Client: My target is a putative MarR family transcriptional regulator from Rhodococcus: MERSRGLPTDRPAVGQLLVRLLHEFRRELSEPMAARGYGDIRPPHLQIFGNIGWDGRRLTEIAARAELSLSAASELINDLEELGYVERVPDARDRRAKLVVPTVRGRQALQDAAVRVAEIERHWGSLVGHDRFDDACYLLSSLLDELNPEGR

The starting design is an antibody Fv: VH: QVQLVQSGAEVKKPGSSVKVSCKASGGYFRYKEYHWVRQAPGQGLEWMGGIDPYDGTTDYNQRFKGRVTITADESTSTAYMELSSLRSEDTAVYYCARLENSWGGLTVIAYWGQGTLVTVSS VL: DIVMTQTPLSLSVTPGQPASISCRSSQSKVSPYRSALYHWYLQKPGQSPQLLIYFTSSRASGVPDRFSGSGSGTDFTLKISRVEAEDVGVYYCMQQLISLYTFGQGTKLEIK

Structure prediction before any mutation:
């Protein structure tokens, strides 16, 4: 523990913690995915994959869930479409709208990623204690609810 | 440590309604879907419907259309299933179950309540 | 309507012997882009169902490695390499297709 009264060295500000943890999560997800043949998926693409859904979603919904601008989400989706992981199809409920849906290759990647996320959860829980990890995630979830009570 | 604790057994007359509760613990209520599955005596499992508390979206098995209403109360972390116009064949154990969200919108029903026996008898 | 057909409906196995349960779906997709997910559940006597296998072949937490799942398209199989007394109960396959959840009829496993 730092003994001087200068800047705290044992705890970054919450924004720094969140950014660093997001980077660690993305690294732990993408490295094994590359080994499984998904090396063309880069960390920003995971923000789309994390929010596309097994059955697809409209671009506006993906962007909102990923907390991206429509233009940023569209660029990442275009990349994934060019790589063969997603495509745009008519929404059966409203033919004037398009869904972004995973392809066959995209679905396999989603399955492999979902398994890896479960492994990351277990790994991170083992580092700090599973009950403590769950409590921390619950606290973060509660904070999000308080910051956005309308989104209930 | 997810726990789903359901309300107690009920005995109902034909034509009435029943409302079964399912209280979730362990957090994340808003971020998980809650589904209802029933099992008549000596029979298999039958999905009834589910709710996403995030936006209130519901999906129902068409076999129960018009008779099942599923709701959620975020303030108490409780999901509800109401079945109306009860008949003797609605005698069953009613389970609530939580749909676990993996990454990427992949989901699976992984945690089940203890079940609630509803007996419909004349 | 989607139908999930399990075979056999009843299975009596000597302890230590293998067991295999098949599941067939009448429909595995609604379009080229929307296909089903498949899972297996075990309901032990007097208990609630419990998740055994998810996404066709992934074992749930705490499930022994003598359980394995496989399959593709409309045909899926659960295998137990060596049946033990604790494995008794009813096994259900379940298909998730869009927002529909369909269980098979169940397969009752008993010890000889």
């Amino acid at each position: 523990m730092e003994r001087s009264r200068g800047l705290p060295t044992d705890r970054p500000a919450v924004g720094q913690l969140l950014v660093r943890l997001l980077h660690e999560f993305r690294r732990e997800l993408s490295e094994p995915m590359a080994a499984r043949g998904y090396g063309d998926i880069r960390p920003p693409h995971l923000q789309i994959f994390g929010n596309i859904g097994w059955d697809g979603r409209r671009l506006t919904e993906i962007a909102a869930r990923a907390e991206l601008s429509l233009s940023a989400a569209s660029e990442l989706i275009n990349d994934l479409e060019e790589l063969g992981y997603v495509e745009r199809v008519p929404d059966a409920r409203d033919r004037r709208a398009k869904l972004v849906v995973p392809t066959v290759r995209g679905r396999q990647a989603l399955q492999d990623a979902a398994v890896r996320v479960a492994e990351i959860e277990r790994h991170w829980g083992s580092l700090v204690g599973h009950d403590r990890f769950d409590d921390a995630c619950y606290l973060l979830s509660s904070l999000l609810d308080e910051l956005n009570p309308e989104g209930r | 440590q997810v726990q789903l604790v359901q309300s107690g057994a009920e005995v109902k007359k034909p034509g009435s309604s029943v409302k079964v509760s399912c209280k979730a613990s362990g957090g994340y209520f808003r971020y998980k879907e809650y589904h209802w599955v029933r099992q008549a005596p000596g029979q298999g499992l039958e999905w009834m419907g589910g709710i996403d508390p995030y936006d209130g979206t519901t999906d129902y098995n068409q076999r129960f259309k018009g008779r099942v209403t599923i709701t959620a109360d975020e303030s108490t972390s409780t999901a509800y299933m109401e079945l109306s116009s009860l008949r003797s064949e609605d005698t069953a154990v009613y389970y609530c179950a939580r749909l676990e969200n993996s990454w990427g919108g992949l989901t699976v029903i992984a945690y089940w309540g203890q079940g609630t026996l509803v007996t419909v008898s004349s | 309507d989607i139908v999930m057909t399990q075979t056999p409906l009843s299975l009596s196995v000597t302890p230590g012997q293998p067991a295999s349960i098949s599941c067939r779906s009448s429909q595995s997709k609604v379009s080229p882009y929307r296909s089903a997910l498949y899972h297996w559940y075990l309901q032990k006597p007097g208990q609630s169902p419990q998740l055994l296998i998810y996404f066709t072949s992934s074992r749930a937490s705490g499930v022994p490695d003598r359980f394995s799942g496989s399959g593709s398209g409309t045909d899926f199989t659960l295998k137990i390499s060596r049946v033990e007394a604790e494995d008794v109960g009813v096994y259900y396959c379940m298909q998730q297709l869009i927002s529909l959840y369909t269980f098979g009829q169940g397969t009752k496993l008993e010890i000889k």

How does it sit on the target?

Consultant: Every structure and every effect on binding here is computed, not measured. Numbering runs sequentially along each chain; H: and L: mark the binder's heavy and light chains, and target residues have no prefix.

In CDR-H3, H:Trp103 lies against a hydrophobic helical surface that includes Phe49, Gly50, Ala113 and Val117, while H:Leu106 meets Trp54, Leu110, Gln111 and Ala114. CDR-L1 covers the loop carrying Trp54 and Asp55. In CDR-H1, H:Tyr28 rests on Tyr138, and H:Arg30 and H:Tyr31 engage Asp145 through a salt bridge and a hydrogen bond, respectively.

Client: What does tyrosine in place of L:Ser58 do?

Consultant: Predicted affinity is lower, so the starting design remains the incumbent, the best so far. This CDR-L2 serine only grazes Val115. The mutant has no reliable pose, which leaves the cause unclear.

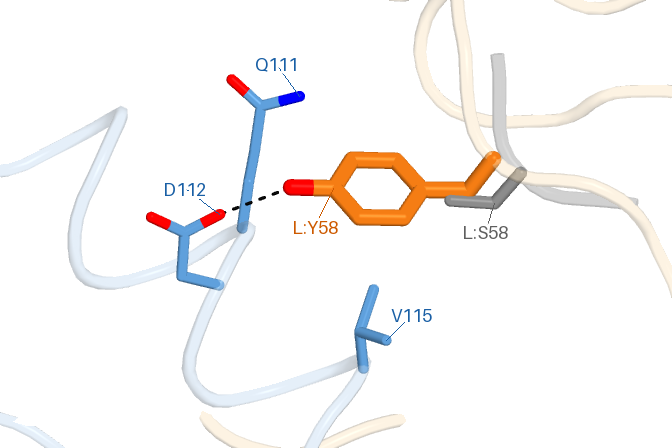
Tyrosine in place of L:Ser58 near Gln111, Asp112 and Val115, with the old side chain gray, the new one orange and target residues blue. Throughout, dashed lines are the polar contacts of just the one model drawn; the text counts only contacts that most of the models share.

Client: And isoleucine in place of H:Leu106, with glutamate in place of L:Arg34?

Consultant: The pair is predicted to be deleterious and is dropped. The leucine fits against Trp54 and the nearby helix, and the CDR-L1 arginine hydrogen-bonds to the backbone of Asp55. Branching closer to the backbone might spoil that fit, or glutamate might repel Asp55. The mutant cannot be placed with confidence, though, and neither edit can be blamed individually.

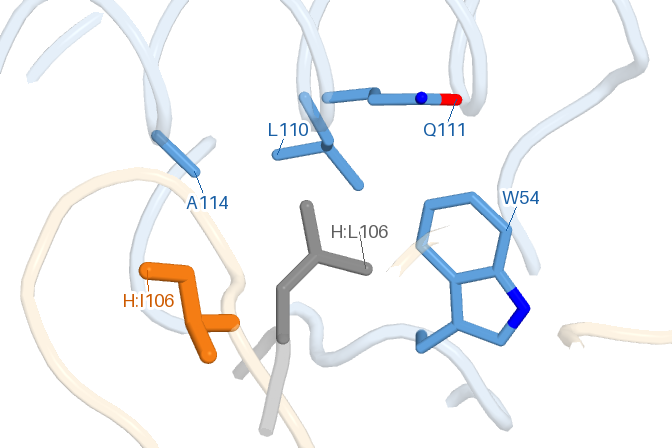
Isoleucine in place of H:Leu106, with Trp54, Leu110, Gln111 and Ala114.

Client: How about lysine in place of H:Tyr54?

Consultant: This mutant is more likely to bind, by the model, and becomes the incumbent. The CDR-H2 tyrosine just brushes Gly151 and Arg152 at the target's C-terminus, and the lysine has no consistent partner, so contacts don't explain the gain. A positive charge may suit the neighborhood of Asp145.

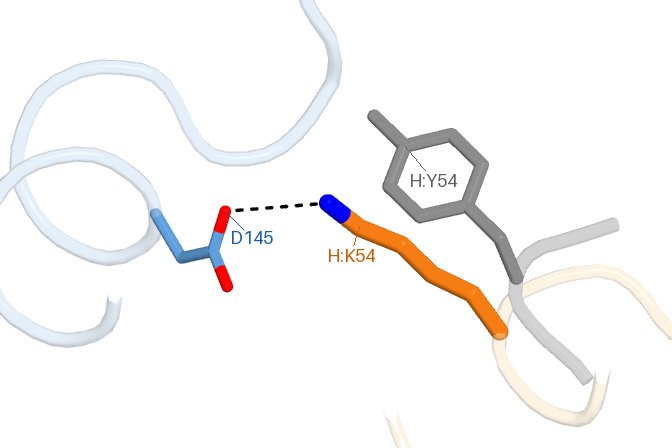
Lysine in place of H:Tyr54 near Asp145, with the old binder laid onto the new pose.

Client: What of methionine in place of H:Tyr28, plus phenylalanine in place of H:Lys32?

Consultant: That is expected to be a weaker binder, and the incumbent stays. The tyrosine lies against Tyr138; methionine keeps that contact and also reaches Ser141. Neither residue at H:32 holds a steady contact. Losing an aromatic ring or a positive charge from CDR-H1 could be responsible, but the two can't be separated here.

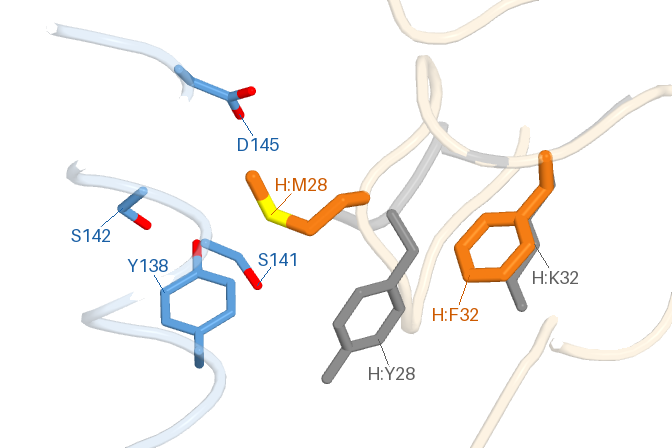
Methionine in place of H:Tyr28 and phenylalanine in place of H:Lys32 near Tyr138, Ser141 and Asp145, with the old binder laid onto the new pose.

Client: And tyrosine in place of L:Ser58, on the present incumbent?

Consultant: Here it is predicted to be beneficial, and it is kept. Serine touches only Val115, whereas tyrosine lies against both Val115 and Asp112 and hydrogen-bonds to the latter. Meanwhile Ala114 gains contact with H:Trp103 and loses it with L:Phe55. A ring tipped with a hydroxyl plausibly suits this partly hydrophobic, partly acidic patch. Only H:Lys54 distinguishes this mutant from the earlier one with the same edit, so the predicted benefit depends on the background.

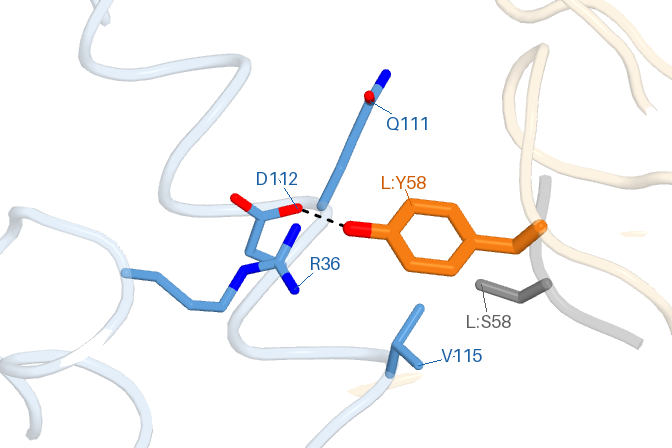
Tyrosine in place of L:Ser58, with Arg36, Gln111, Asp112 and Val115.

Client: What happens with phenylalanine in place of L:Leu37?

Consultant: Predicted affinity is far lower, so leucine stays. This CDR-L1 residue sits against Trp54, and the mutant has no dependable pose. The likely inference is that a larger, rigid ring doesn't fit beside the target's indole.

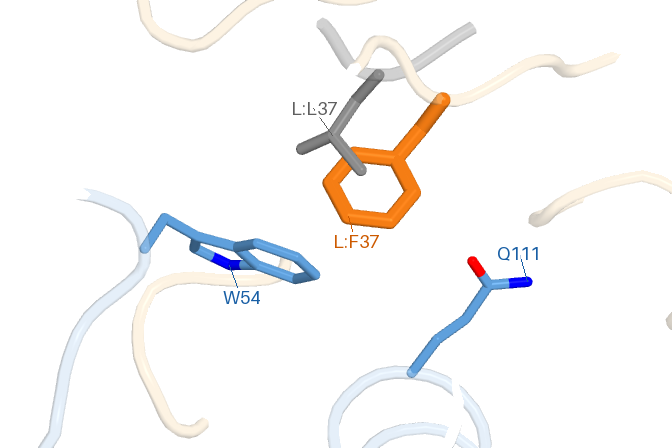
Phenylalanine in place of L:Leu37, beside Trp54 and Gln111.

Client: Serine in place of H:Trp103?

Consultant: By the model, that mutant is far less likely to bind, and it is set aside. In the incumbent, the tryptophan spans Phe49, Gly50, Leu110, Ala113, Ala114 and Val117; serine reaches only Val117. H:Leu106 also loses Leu110, although L:Leu37 picks up Gln111. A small polar side chain presumably leaves most of this hydrophobic surface uncovered.

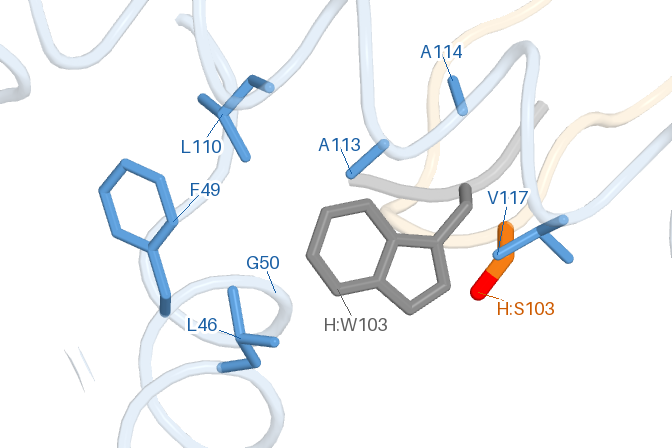
Serine in place of H:Trp103, among Phe49, Gly50, Leu110, Ala113, Ala114 and Val117.

Client: What about leucine in place of L:Phe55?

Consultant: It is predicted to be strongly deleterious and isn't kept. The CDR-L2 phenylalanine rests on Gln111, which leucine hardly reaches. A hydrogen bond gained between L:Arg34 and the Asp55 backbone evidently doesn't compensate. The ring's length and flat face may be what this stretch of helix needs.

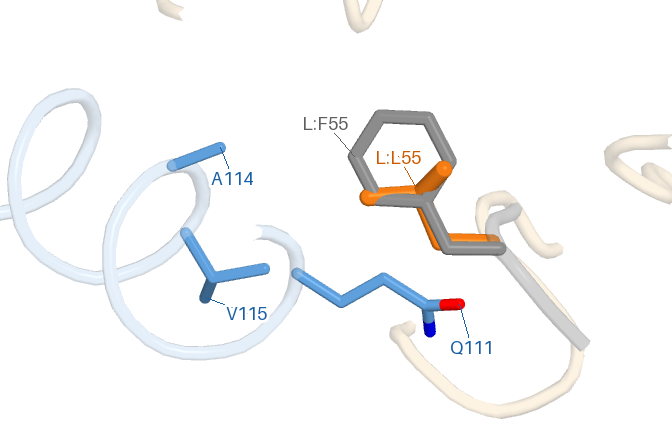
Leucine in place of L:Phe55, with Gln111, Ala114 and Val115.

Client: And histidine in place of H:Lys32, together with phenylalanine in place of H:Ser102?

Consultant: This is expected to be a stronger binder, and both edits join the incumbent. The lysine only skims Tyr138, while histidine hydrogen-bonds to it. In CDR-H3, the serine scarcely meets Ala114, while phenylalanine covers Ala114 and Ala118, whose small side chains probably leave room for a ring. L:Leu37 also gains contact with Gln111. Either edit, or both, could account for the gain.

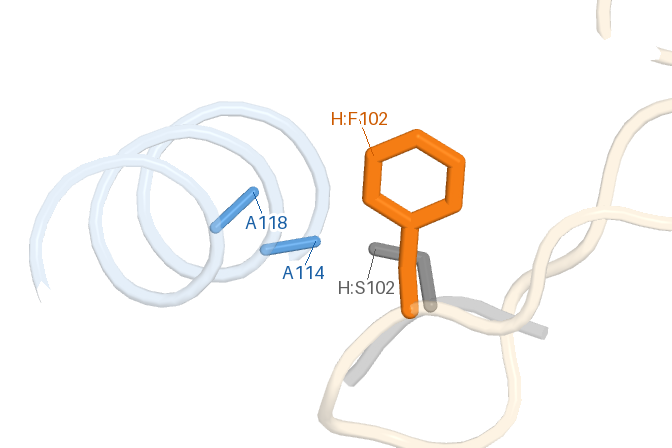
Phenylalanine in place of H:Ser102, beside Ala114 and Ala118.

Client: How does alanine in place of L:Ser35 fare?

Consultant: It is predicted to be neutral, so serine stays. Both residues touch Arg107 and hydrogen-bond to Trp54 through their own backbone, which suggests that the serine hydroxyl is dispensable.

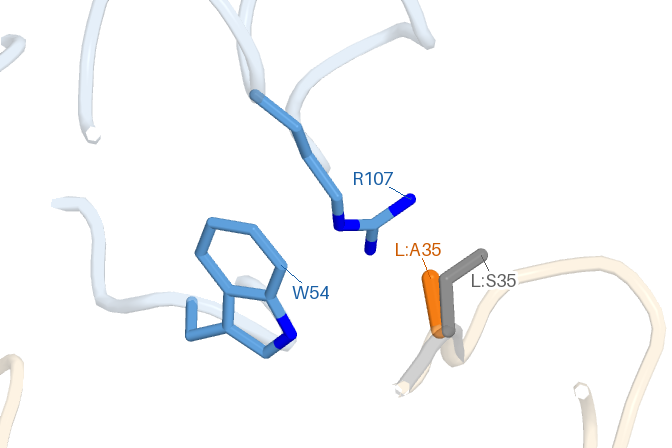
Alanine in place of L:Ser35, with Trp54 and Arg107.

Client: Aspartate in place of L:Ser35, with valine in place of L:Ile98?

Consultant: Predicted affinity is about the same, and neither edit is carried forward. Aspartate keeps the serine's contacts and adds a salt bridge to Arg107. In CDR-L3, isoleucine and valine alike only brush Asp55. The salt bridge may simply repay the cost of stripping water from its charges.

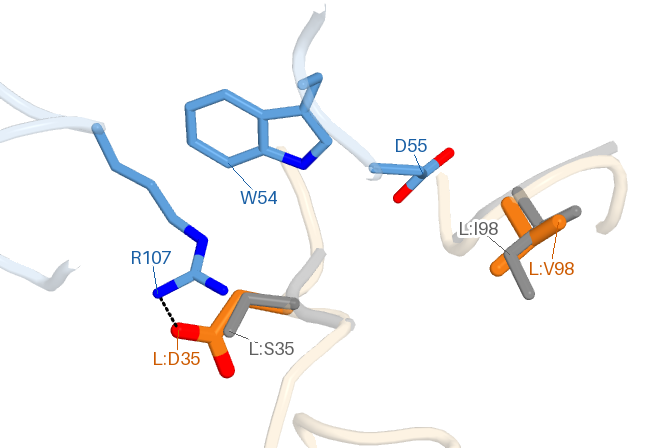
Aspartate in place of L:Ser35 and valine in place of L:Ile98, with Trp54, Asp55 and Arg107.

Client: What does glutamate in place of L:Tyr33 do?

Consultant: The mutant is about as likely to bind, by the model, and the incumbent stands. This CDR-L1 tyrosine leans on Val89 in a target strand, and its backbone hydrogen-bonds to Arg107. Glutamate makes only glancing contact with Asp55, Pro90 and Ala92, and the framework residue L:Tyr54 loses Val115. Those lost contacts apparently contribute little.

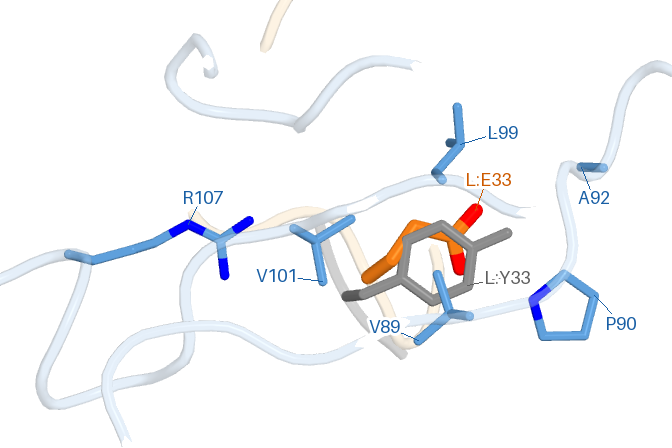
Glutamate in place of L:Tyr33, near Val89, Pro90, Ala92 and Arg107.

Client: And lysine in place of L:Arg34, plus proline in place of L:Ser35?

Consultant: Together they are predicted to be neutral and are not adopted. The arginine touches Asp55 but sits near the like charge of Arg93; lysine has no stable contact. Proline preserves the backbone hydrogen bond to Trp54 and lies against both Trp54 and Arg107. Elsewhere, H:Tyr28 gains Asp135 and L:Tyr33 loses its bond to Arg107. Again, the backbone seems to be what counts at L:35.

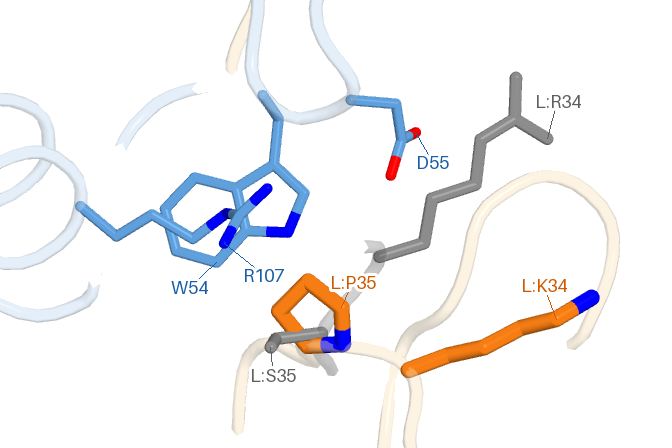
Lysine in place of L:Arg34 and proline in place of L:Ser35, with Trp54, Asp55 and Arg107.

Client: Proline in place of L:Ser61?

Consultant: The mutant is expected to be neither a stronger nor a weaker binder, so serine is retained. It hydrogen-bonds to Arg122 from CDR-L2, whereas proline makes no lasting contact. Water may satisfy that arginine about equally well.

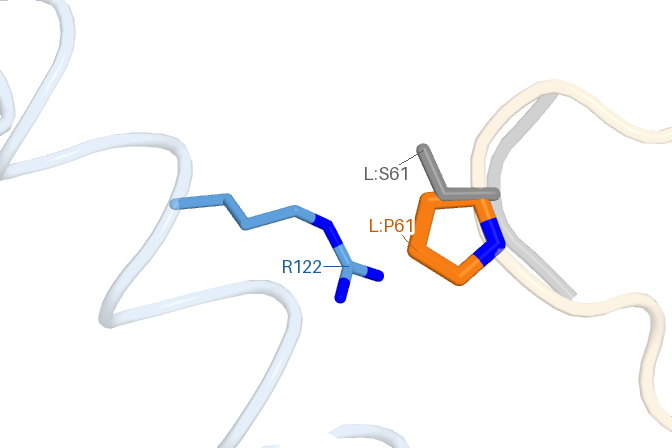
Proline in place of L:Ser61, near Arg122.

Client: What about glycine in place of L:Arg34?

Consultant: Predicted affinity hardly moves, and the incumbent is unchanged. Contact with Asp55 dwindles, but the positive charge near Arg93 goes too. H:Gly104 gains a backbone-to-backbone hydrogen bond with Trp54, H:Tyr28 gains Asp135, and L:Tyr54 loses Val115. These changes may roughly cancel.

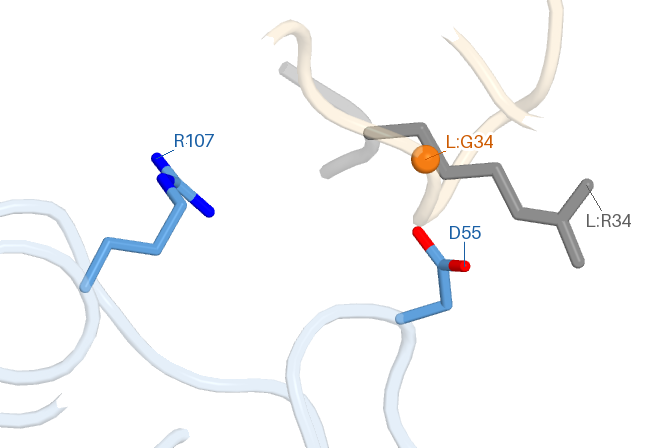
Glycine in place of L:Arg34, with Asp55 and Arg107.

Client: Which design is best overall?

Consultant: The one with lysine in place of H:Tyr54, tyrosine in place of L:Ser58, histidine in place of H:Lys32 and phenylalanine in place of H:Ser102. Its predicted affinity is far higher than the starting design's, and its interface, in which H:Lys54 forms a salt bridge with Asp145, is modelled with confidence.

Its sequence is: VH: QVQLVQSGAEVKKPGSSVKVSCKASGGYFRYHEYHWVRQAPGQGLEWMGGIDPKDGTTDYNQRFKGRVTITADESTSTAYMELSSLRSEDTAVYYCARLENFWGGLTVIAYWGQGTLVTVSS VL: DIVMTQTPLSLSVTPGQPASISCRSSQSKVSPYRSALYHWYLQKPGQSPQLLIYFTSYRASGVPDRFSGSGSGTDFTLKISRVEAEDVGVYYCMQQLISLYTFGQGTKLEIK

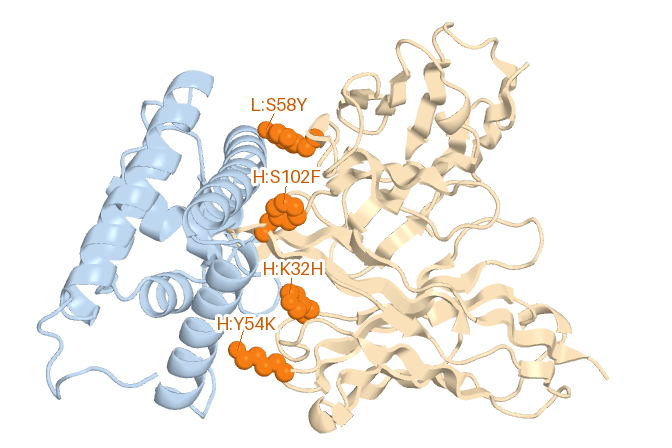
The whole final complex, with the target pale blue, the binder pale orange and side chains that differ from the start as orange spheres.

Client: So what does this target want from a binder?

Consultant: The predictions favor well-fitted hydrophobic side chains above all: tryptophan at H:103 across the surface around Phe49 and Val117, phenylalanine at L:55 against Gln111, and leucine at L:37 against Trp54. Around them, they favor lysine at H:54 near Asp145 and, with that present, tyrosine at L:58 reaching Asp112. Histidine at H:32 by Tyr138 and phenylalanine at H:102 over Ala114 and Ala118 are supported as a pair.

Positions L:33, L:34, L:35 and L:61 tolerate quite different side chains, and an added salt bridge to Arg107 brings no evident gain. The predictions argue most strongly against shrinking the aromatics at H:103 and L:55 or enlarging L:37. More tentatively, since these edits come only in pairs, they argue against replacing H:Tyr28 or H:Leu106, or putting an acid at L:34 beside Asp55.